Biochemist: The target is archaeal eL30, a protein of the large ribosomal subunit, and the binder is an antibody Fv.

Target sequence: MDIGRELKIAINTGKVYFGVSQAKKAVRKGEAKLVIVAKNCPEKISGARVYEYPGTNVELGTVCGKPFPISAVTIVNEGESKILRLGE

Starting Fv: VH: QVQLVQSGAEVKKPGASVKVSCKASGYTFTSYVTHWVRQAPGQGLEWMGYIHNLDSFAKYHQNFKDRVTMTRDTSISTAYMELSRLRSDDTAVYYCARRQDPYSSSGGLAYWGQGTTVTVSS VL: DIVMSQSPSSLSASVGDRVTITCKSSQSLLSKFLNRNDLAWYQQKPGKSPKLLIYWANKLESGVPDRFSGSGSGTDFTLTISSLQPEDFATYYCQQDYDGYTFGQGTKLEIK

A model of the two together, with the target as the first chain:
């Protein structure tokens, strides 16, 4: 799977949150289907399925098409992407 | 109500190109992918590729990657498929299609255009 | 590509019959995290666009009669028509969207 491409599809056609604070809120609301964390994410996220991205928050931000580091990406709706199959 | 309306039938000679349009209505065009599928006379369905309507990223099936170009114009909610260097075996009905809404029900190509017949003959 | 093989290529049956059509994939279509199979079934009548019948192997699309059902998991899938009607004359296709998009070759159903 091309993770960066599937992330961009999910961002463009689905519903995705950025950041650890947003991930925790989405998990508490029961709407997080998957949380993708950078290798250097400073906090553990529990209560939903978590996948560790094989890169830093700078790299994860880049594959999301953002000019800033991103430690966590929360998939609420995958849209047209295959991102929820990540890790299979 | 979701609707996909395609351009009319085309007759082409070998070596020419054809560009089929697919005008979408009843949904937020840029939130979806547009698929293209063709069917030769008396044959099955053949997936050709898709385009992401927002950012124009396209993925082509390997059988078409050297001859197909998929584009779109978001201002008129229209997707395009262009097939170049046409051969007689490119004679087919060409369909655009869209997946079902992931929020209510997901999977499969639920919405199809009416099809565009392309005939390639010398 | 994931190859999709349908069986039979064609069949004839009478109104009221139970009909089964099978589809086999070259790889498992089961998404273990979603616990679902990415397989769809379509009906196509001559001169018409395909019509989605079944998605995720066993979910009936809205507006499709409940005589249609899908079953199977992994690599082996079945479309069943429990009581064949005259309007069910058509060609049926399975399609995977687990990895890429591939259709089976089709099964032509003829009504005696």
């Amino acid at each position: 799977m091309d993770i960066g491409r599937e992330l961009k599809i999910a961002i463009n056609t689905g519903k995705v949150y950025f950041g650890v604070s947003q991930a925790k809120k989405a998990v508490r609301k029961g709407e997080a289907k998957l949380v993708i964390v950078a290798k250097n994410c400073p906090e553990k996220i529990s209560g939903a399925r978590v996948y560790e991205y094989p890169g830093t928050n700078v790299e994860l931000g880049t594959v999301c098409g953002k000019p800033f580091p991103i430690s966590a990406v929360t998939i609420v709706n995958e849209g047209e992407s295959k991102i929820l199959r990540l890790g299979e | 109500q979701v609707q996909l309306v395609q351009s009319g039938a085309e007759v082409k000679k070998p070596g020419a190109s054809v560009k089929v349009s697919c005008k979408a209505s009843g949904y937020t065009f840029t939130s979806y992918v547009t698929h293209w599928v063709r069917q030769a006379p008396g044959q099955g369905l053949e997936w050709m590729g898709y385009i992401h309507n927002l950012d124009s990223f396209a993925k082509y099936h390997q059988n078409f990657k050297d001859r197909v170009t998929m584009t779109r114009d978001t201002s008129i909610s229209t997707a395009y498929m262009e097939l170049s260097r046409l051969r007689s075996d490119d004679t087919a009905v060409y369909y655009c299609a869209r997946r079902q809404d992931p929020y209510s029900s997901s999977g499969g190509l639920a919405y199809w255009g009416q099809g565009t017949t392309v005939t390639v003959s010398s | 590509d994931i190859v999709m093989s349908q069986s039979p290529s064609s069949l004839s049956a009478s109104v009221g019959d139970r009909v089964t059509i099978t589809c086999k994939s070259s790889q498992s279509l089961l998404s273990k995290f979603l616990n679902r199979n990415d397989l769809a079934w379509y009906q196509q009548k001559p001169g018409k666009s395909p019509k989605l019948l079944i998605y995720w192997a066993n979910k009936l699309e809205s507006g499709v009669p409940d005589r249609f059902s899908g079953s199977g998991s992994g690599t082996d899938f079945t479309l069943t028509i429990s009581s064949l009607q005259p309007e069910d004359f058509a060609t049926y296709y399975c399609q995977q969207d687990y990895d890429g998009y591939t259709f089976g070759q089709g099964t032509k159903l003829e009504i005696k």

Where is the site?

Structural biologist: It spans the target's helix around Asn12 and its stretch from Asn77 to Glu88. All structures and outcomes here come from computation, not measurement. Binder residues carry HC or LC, for heavy or light chain, and unmarked residues are the target's. Numbering is sequential along each chain.

Biochemist: Each step is compared with the incumbent, the best design so far. What does LC Tyr101Ile do?

Structural biologist: The tyrosine only grazes Lys82. Predicted binding is much stronger with isoleucine, making this the incumbent. Isoleucine holds no steady contact, but HC Val33 gains Thr13 and HC Ser105 hydrogen-bonds to the Gly79 backbone, so the benefit may be indirect.

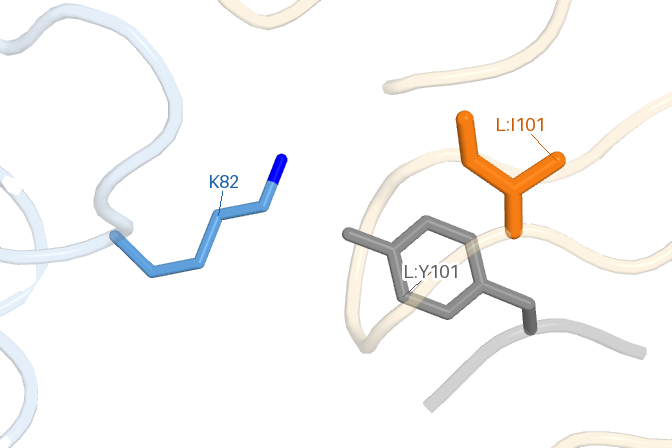
LC Tyr101Ile near Lys82, with the old side chain gray, the new orange and target residues blue. In every panel, a dashed line is a polar contact in that particular model; the text follows the consensus of the predictions, so the two can differ.

Biochemist: What about HC Phe57Glu, HC Ser105Glu and LC Phe33Asp together?

Structural biologist: HC Phe57 rests against Ile9, Asn12 and Thr13, HC Ser105 hydrogen-bonds to Glu78 and Gly79, and LC Phe33 meets Arg49, Gly87 and Glu88. The variant scores far below the incumbent and cannot be placed reliably. Acids near the target's glutamates may be repelled, though no substitution can be singled out.

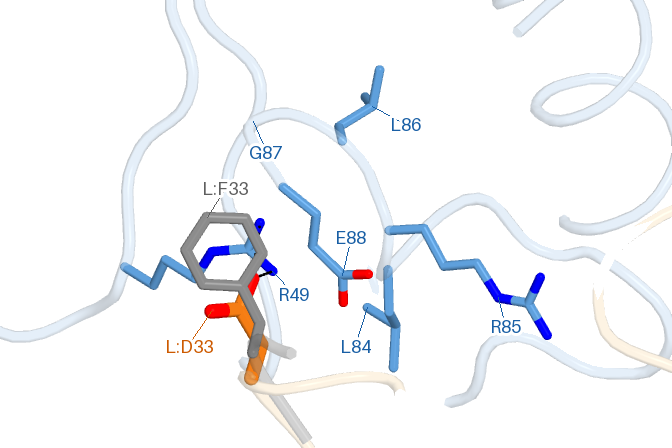
LC Phe33Asp with Arg49 and Leu84 through Glu88.

Biochemist: And HC Ser105Asp alone?

Structural biologist: The serine bonds to Glu78 and the Gly79 backbone. Predicted binding is much weaker. Aspartate keeps no lasting contact, plausibly because Glu78 repels it.

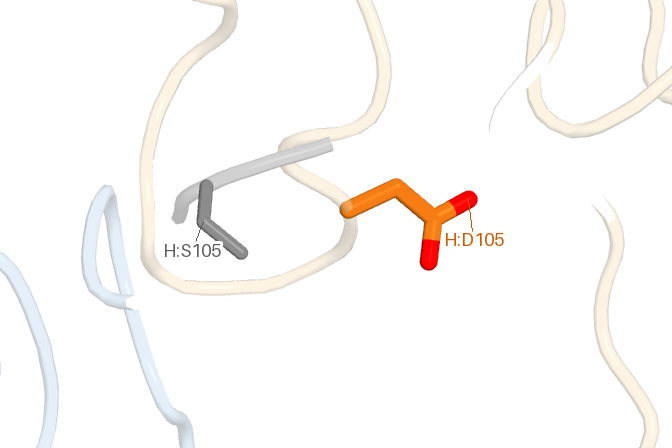
HC Ser105Asp, with the old binder laid onto the new pose.

Biochemist: How about HC His52Gly, LC Phe33Lys and LC Ile101Tyr?

Structural biologist: The histidine bonds to the Asn12 backbone and touches Thr13, the phenylalanine lies against Arg49, Gly87 and Glu88, and the isoleucine has no steady partner. This combination scores above the incumbent and replaces it. Glycine makes little contact, but HC Asn53 and HC Leu54 gain backbone bonds to Asn12, perhaps because the loop has room to settle. Lysine keeps the backbone bond to Glu88, despite Arg49's like charge nearby. The restored tyrosine now hydrogen-bonds to Glu80, suggesting that its value depends on its surroundings. The credit cannot be divided among the three.

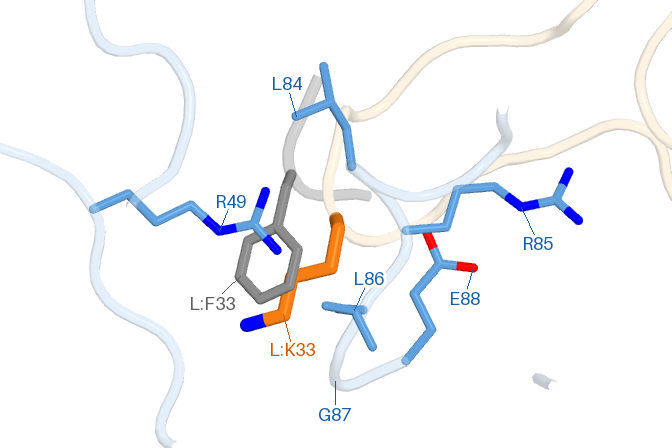
LC Phe33Lys with Arg49 and Leu84 through Glu88.

Biochemist: What happens with HC Leu54Asp?

Structural biologist: Leucine touches Ile11 and Asn12, bonding to the latter backbone to backbone. Predicted binding is about the same, so leucine stays. Aspartate merely brushes Asn12, but new contacts from HC Asn53 to Asn12 and Gly14 may compensate.

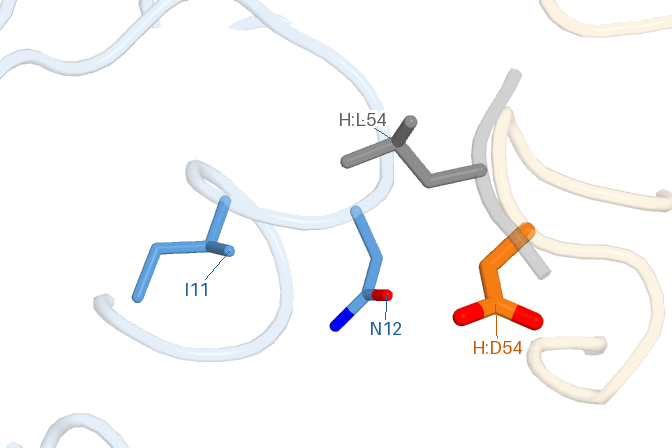
HC Leu54Asp beside Ile11 and Asn12.

Biochemist: And HC Gly52Arg, HC Asp55Thr and LC Tyr98Gln?

Structural biologist: The glycine skims Asn12 and Thr13, the aspartate has no stable contact, and the tyrosine holds Arg85 through packing and a backbone bond. This step scores far below the incumbent, with no dependable pose. Arginine might crowd the helix, or the tyrosine ring might be missed, but both are conjecture.

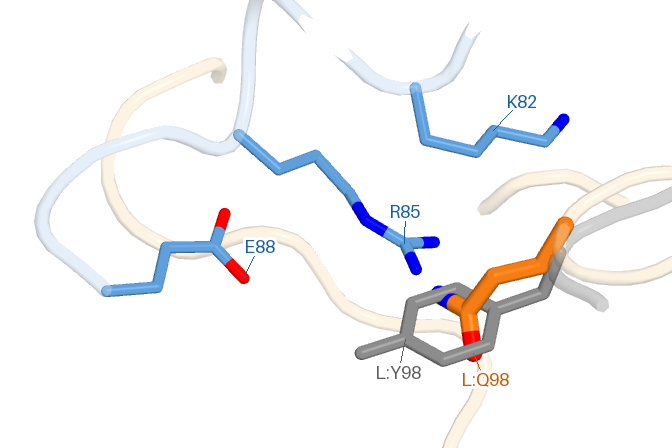
LC Tyr98Gln near Lys82, Arg85 and Glu88, with the variant laid onto the earlier design's pose.

Biochemist: What of HC Asn53Arg?

Structural biologist: Asparagine bonds to the backbones of Asn12 and Thr13 and leans on Thr13. Arginine gives stronger predicted binding and is carried forward. It trades the Thr13 hydrogen bond for one to the Gly14 backbone, while HC Tyr103 settles against Gly14, Lys15 and Asn77. These gains presumably outweigh losses elsewhere, including HC Leu54's backbone bond.

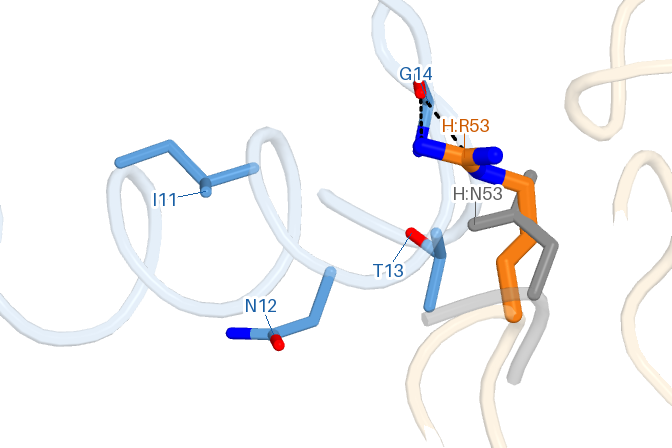
HC Asn53Arg beside Ile11 through Gly14.

Biochemist: How does LC Lys32Gln fare?

Structural biologist: The lysine bonds to Glu88 through its backbone. The variant scores level with the incumbent, which stays. Glutamine makes the same bond, so the side chain seems to matter little.

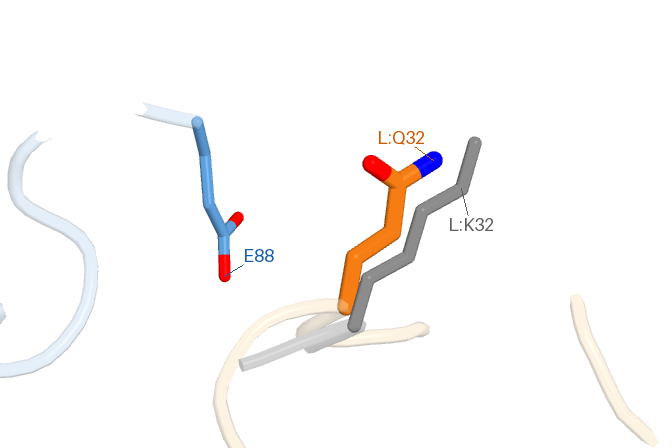
LC Lys32Gln beside Glu88.

Biochemist: And LC Asp99Glu?

Structural biologist: Aspartate forms a salt bridge with Lys82. Predicted binding hardly changes, and aspartate remains. Glutamate finds no steady partner, suggesting that this bridge contributes little.

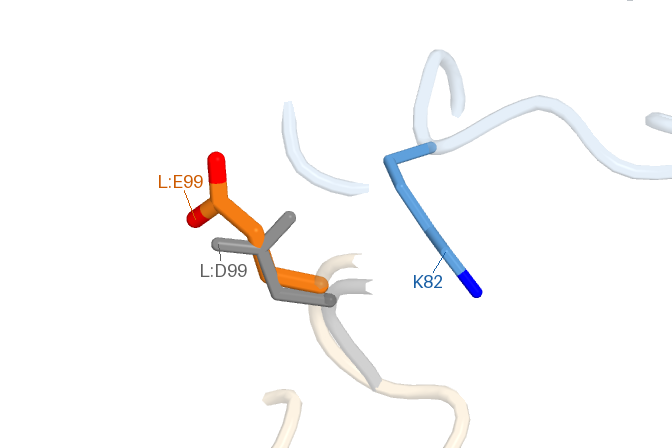
LC Asp99Glu near Lys82.

Biochemist: What does HC Arg99Tyr do?

Structural biologist: The arginine forms a salt bridge with Glu80. With tyrosine, predicted binding is far weaker. The ring scarcely reaches Glu80, and HC Ser104 loses its hold on Gly79 and Glu80. A positive charge here probably helps anchor that acid.

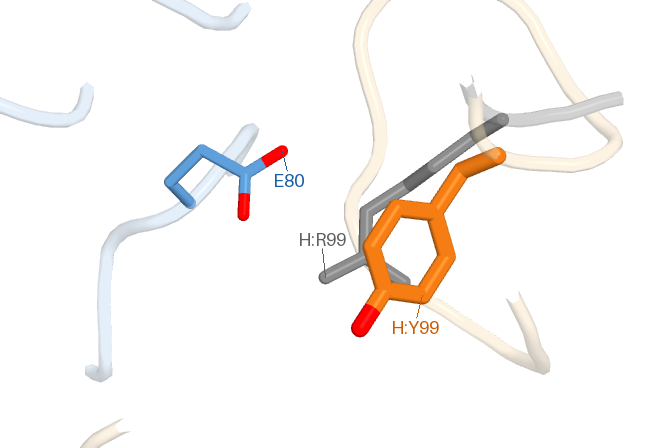
HC Arg99Tyr near Glu80.

Biochemist: What about HC Leu54Asn?

Structural biologist: Leucine now touches only Asn12. The two designs score about equally, so the incumbent holds. Asparagine keeps that contact and adds a hydrogen bond. Taken with aspartate, this suggests a tolerant position.

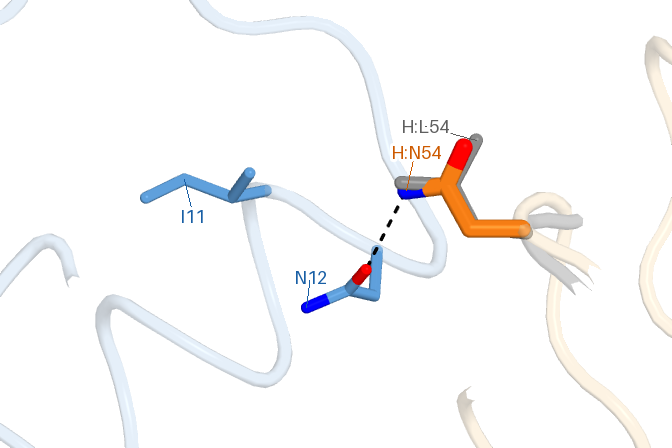
HC Leu54Asn beside Ile11 and Asn12.

Biochemist: And HC Arg53Gln, HC Phe57Tyr and LC Lys33Ile together?

Structural biologist: The arginine engages Asn12 through Gly14, the phenylalanine covers Lys8, Ile9, Asn12 and Thr13, and the lysine meets Arg49, Gly87 and Glu88. The set scores below the incumbent. Glutamine and isoleucine preserve the packing and hydrogen bonds, but tyrosine loses Lys8 and Ile9, and HC Tyr103 leaves Gly14 and Lys15. Reduced packing may contribute, though this step isolates no substitution.

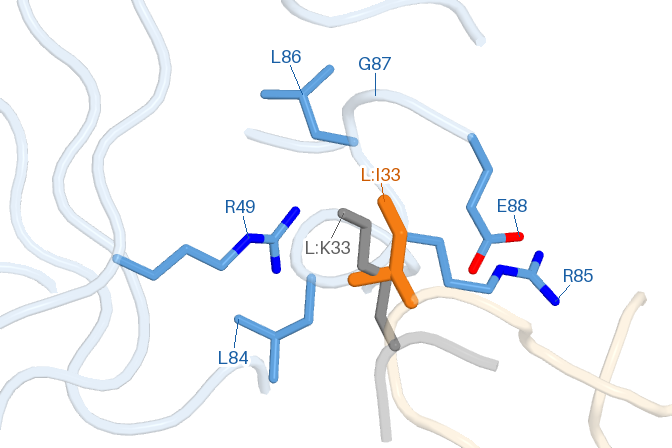
LC Lys33Ile with Arg49 and Leu84 through Glu88.

Biochemist: How do HC Tyr50Gln, HC Ser104Thr and LC Tyr101Asn fare?

Structural biologist: All three original residues contact Glu80, with HC Tyr50 also touching Thr13 and HC Ser104 touching Gly79. Predicted binding is much weaker. Glutamine still meets Glu80, but threonine and asparagine lack steady contacts. Together they probably dismantle much of the pocket around that acid.

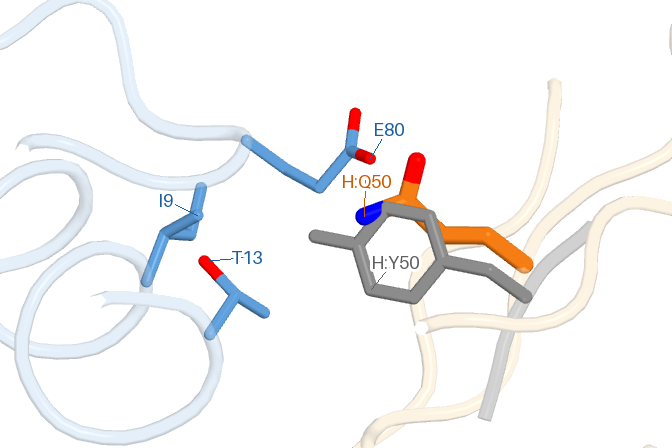
HC Tyr50Gln near Ile9, Thr13 and Glu80.

Biochemist: What about HC Phe57Tyr by itself?

Structural biologist: Phenylalanine lies across Lys8, Ile9, Asn12 and Thr13. Tyrosine scores about the same and is not adopted. It retains Ile9 and Asn12, so either ring seems adequate, and this substitution alone does not explain the earlier trio's decline.

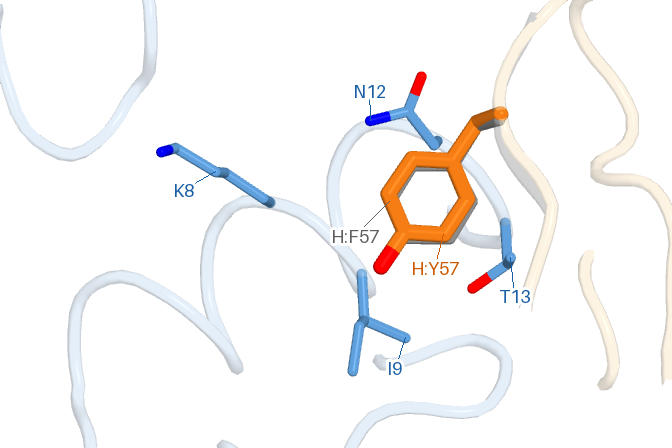
HC Phe57Tyr with Lys8, Ile9, Asn12 and Thr13.

Biochemist: And LC Tyr101Arg?

Structural biologist: Tyrosine hydrogen-bonds to Glu80. Predicted binding is weaker with arginine. It forms a salt bridge with Glu80, while HC Ser104 loses its packing there. The contacts do not fully explain this, but with HC Arg99 already paired to Glu80, another cation may fit poorly.

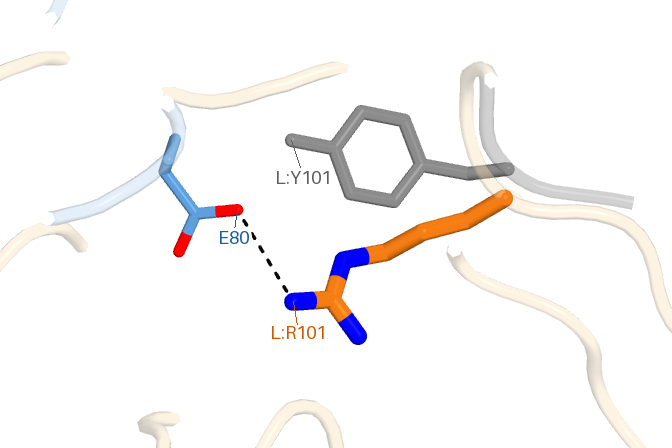
LC Tyr101Arg beside Glu80.

Biochemist: Which design ranks highest overall?

Structural biologist: The incumbent from the HC Asn53Arg step, which also carries HC His52Gly and LC Phe33Lys. It scores far above the start, with a confidently predicted interface.

Its sequence: VH: QVQLVQSGAEVKKPGASVKVSCKASGYTFTSYVTHWVRQAPGQGLEWMGYIGRLDSFAKYHQNFKDRVTMTRDTSISTAYMELSRLRSDDTAVYYCARRQDPYSSSGGLAYWGQGTTVTVSS VL: DIVMSQSPSSLSASVGDRVTITCKSSQSLLSKKLNRNDLAWYQQKPGKSPKLLIYWANKLESGVPDRFSGSGSGTDFTLTISSLQPEDFATYYCQQDYDGYTFGQGTKLEIK

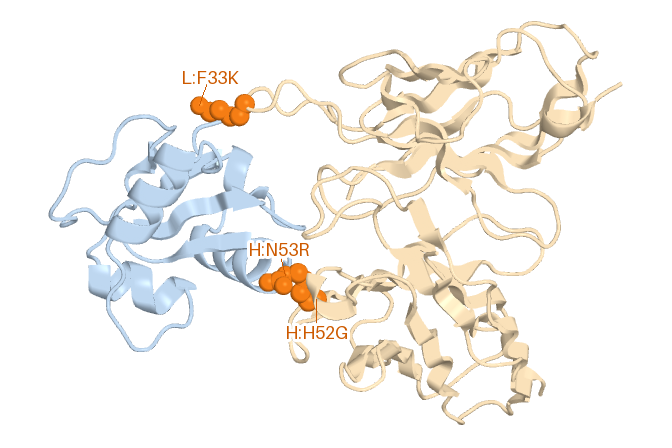
The whole final complex, with the target pale blue, the binder pale orange and side chains that differ from the start as orange spheres.

Biochemist: So what does this target want from a binder?

Structural biologist: The predictions favor surrounding Glu80 with one positive charge, HC Arg99, neutral hydrogen-bond partners at HC His35, HC Ser104 and LC Tyr101, and packing from HC Val33 and HC Tyr50. Along the helix, they favor arginine at HC 53 and an aromatic ring at HC 57, with tiny HC Gly52 alongside and HC Tyr103 covering Gly14 and Lys15. The target's tail is held by LC Tyr98 at Arg85 and by the backbones of LC Lys32 and LC Lys33 at Glu88. HC 54, LC 32 and LC 99 tolerate the substitutions tried.

They disfavor an acid at HC 105, arginine at LC 101, and stripping away Glu80's partners. Bulk at HC 52 is suspect too, although that evidence comes only from combined substitutions.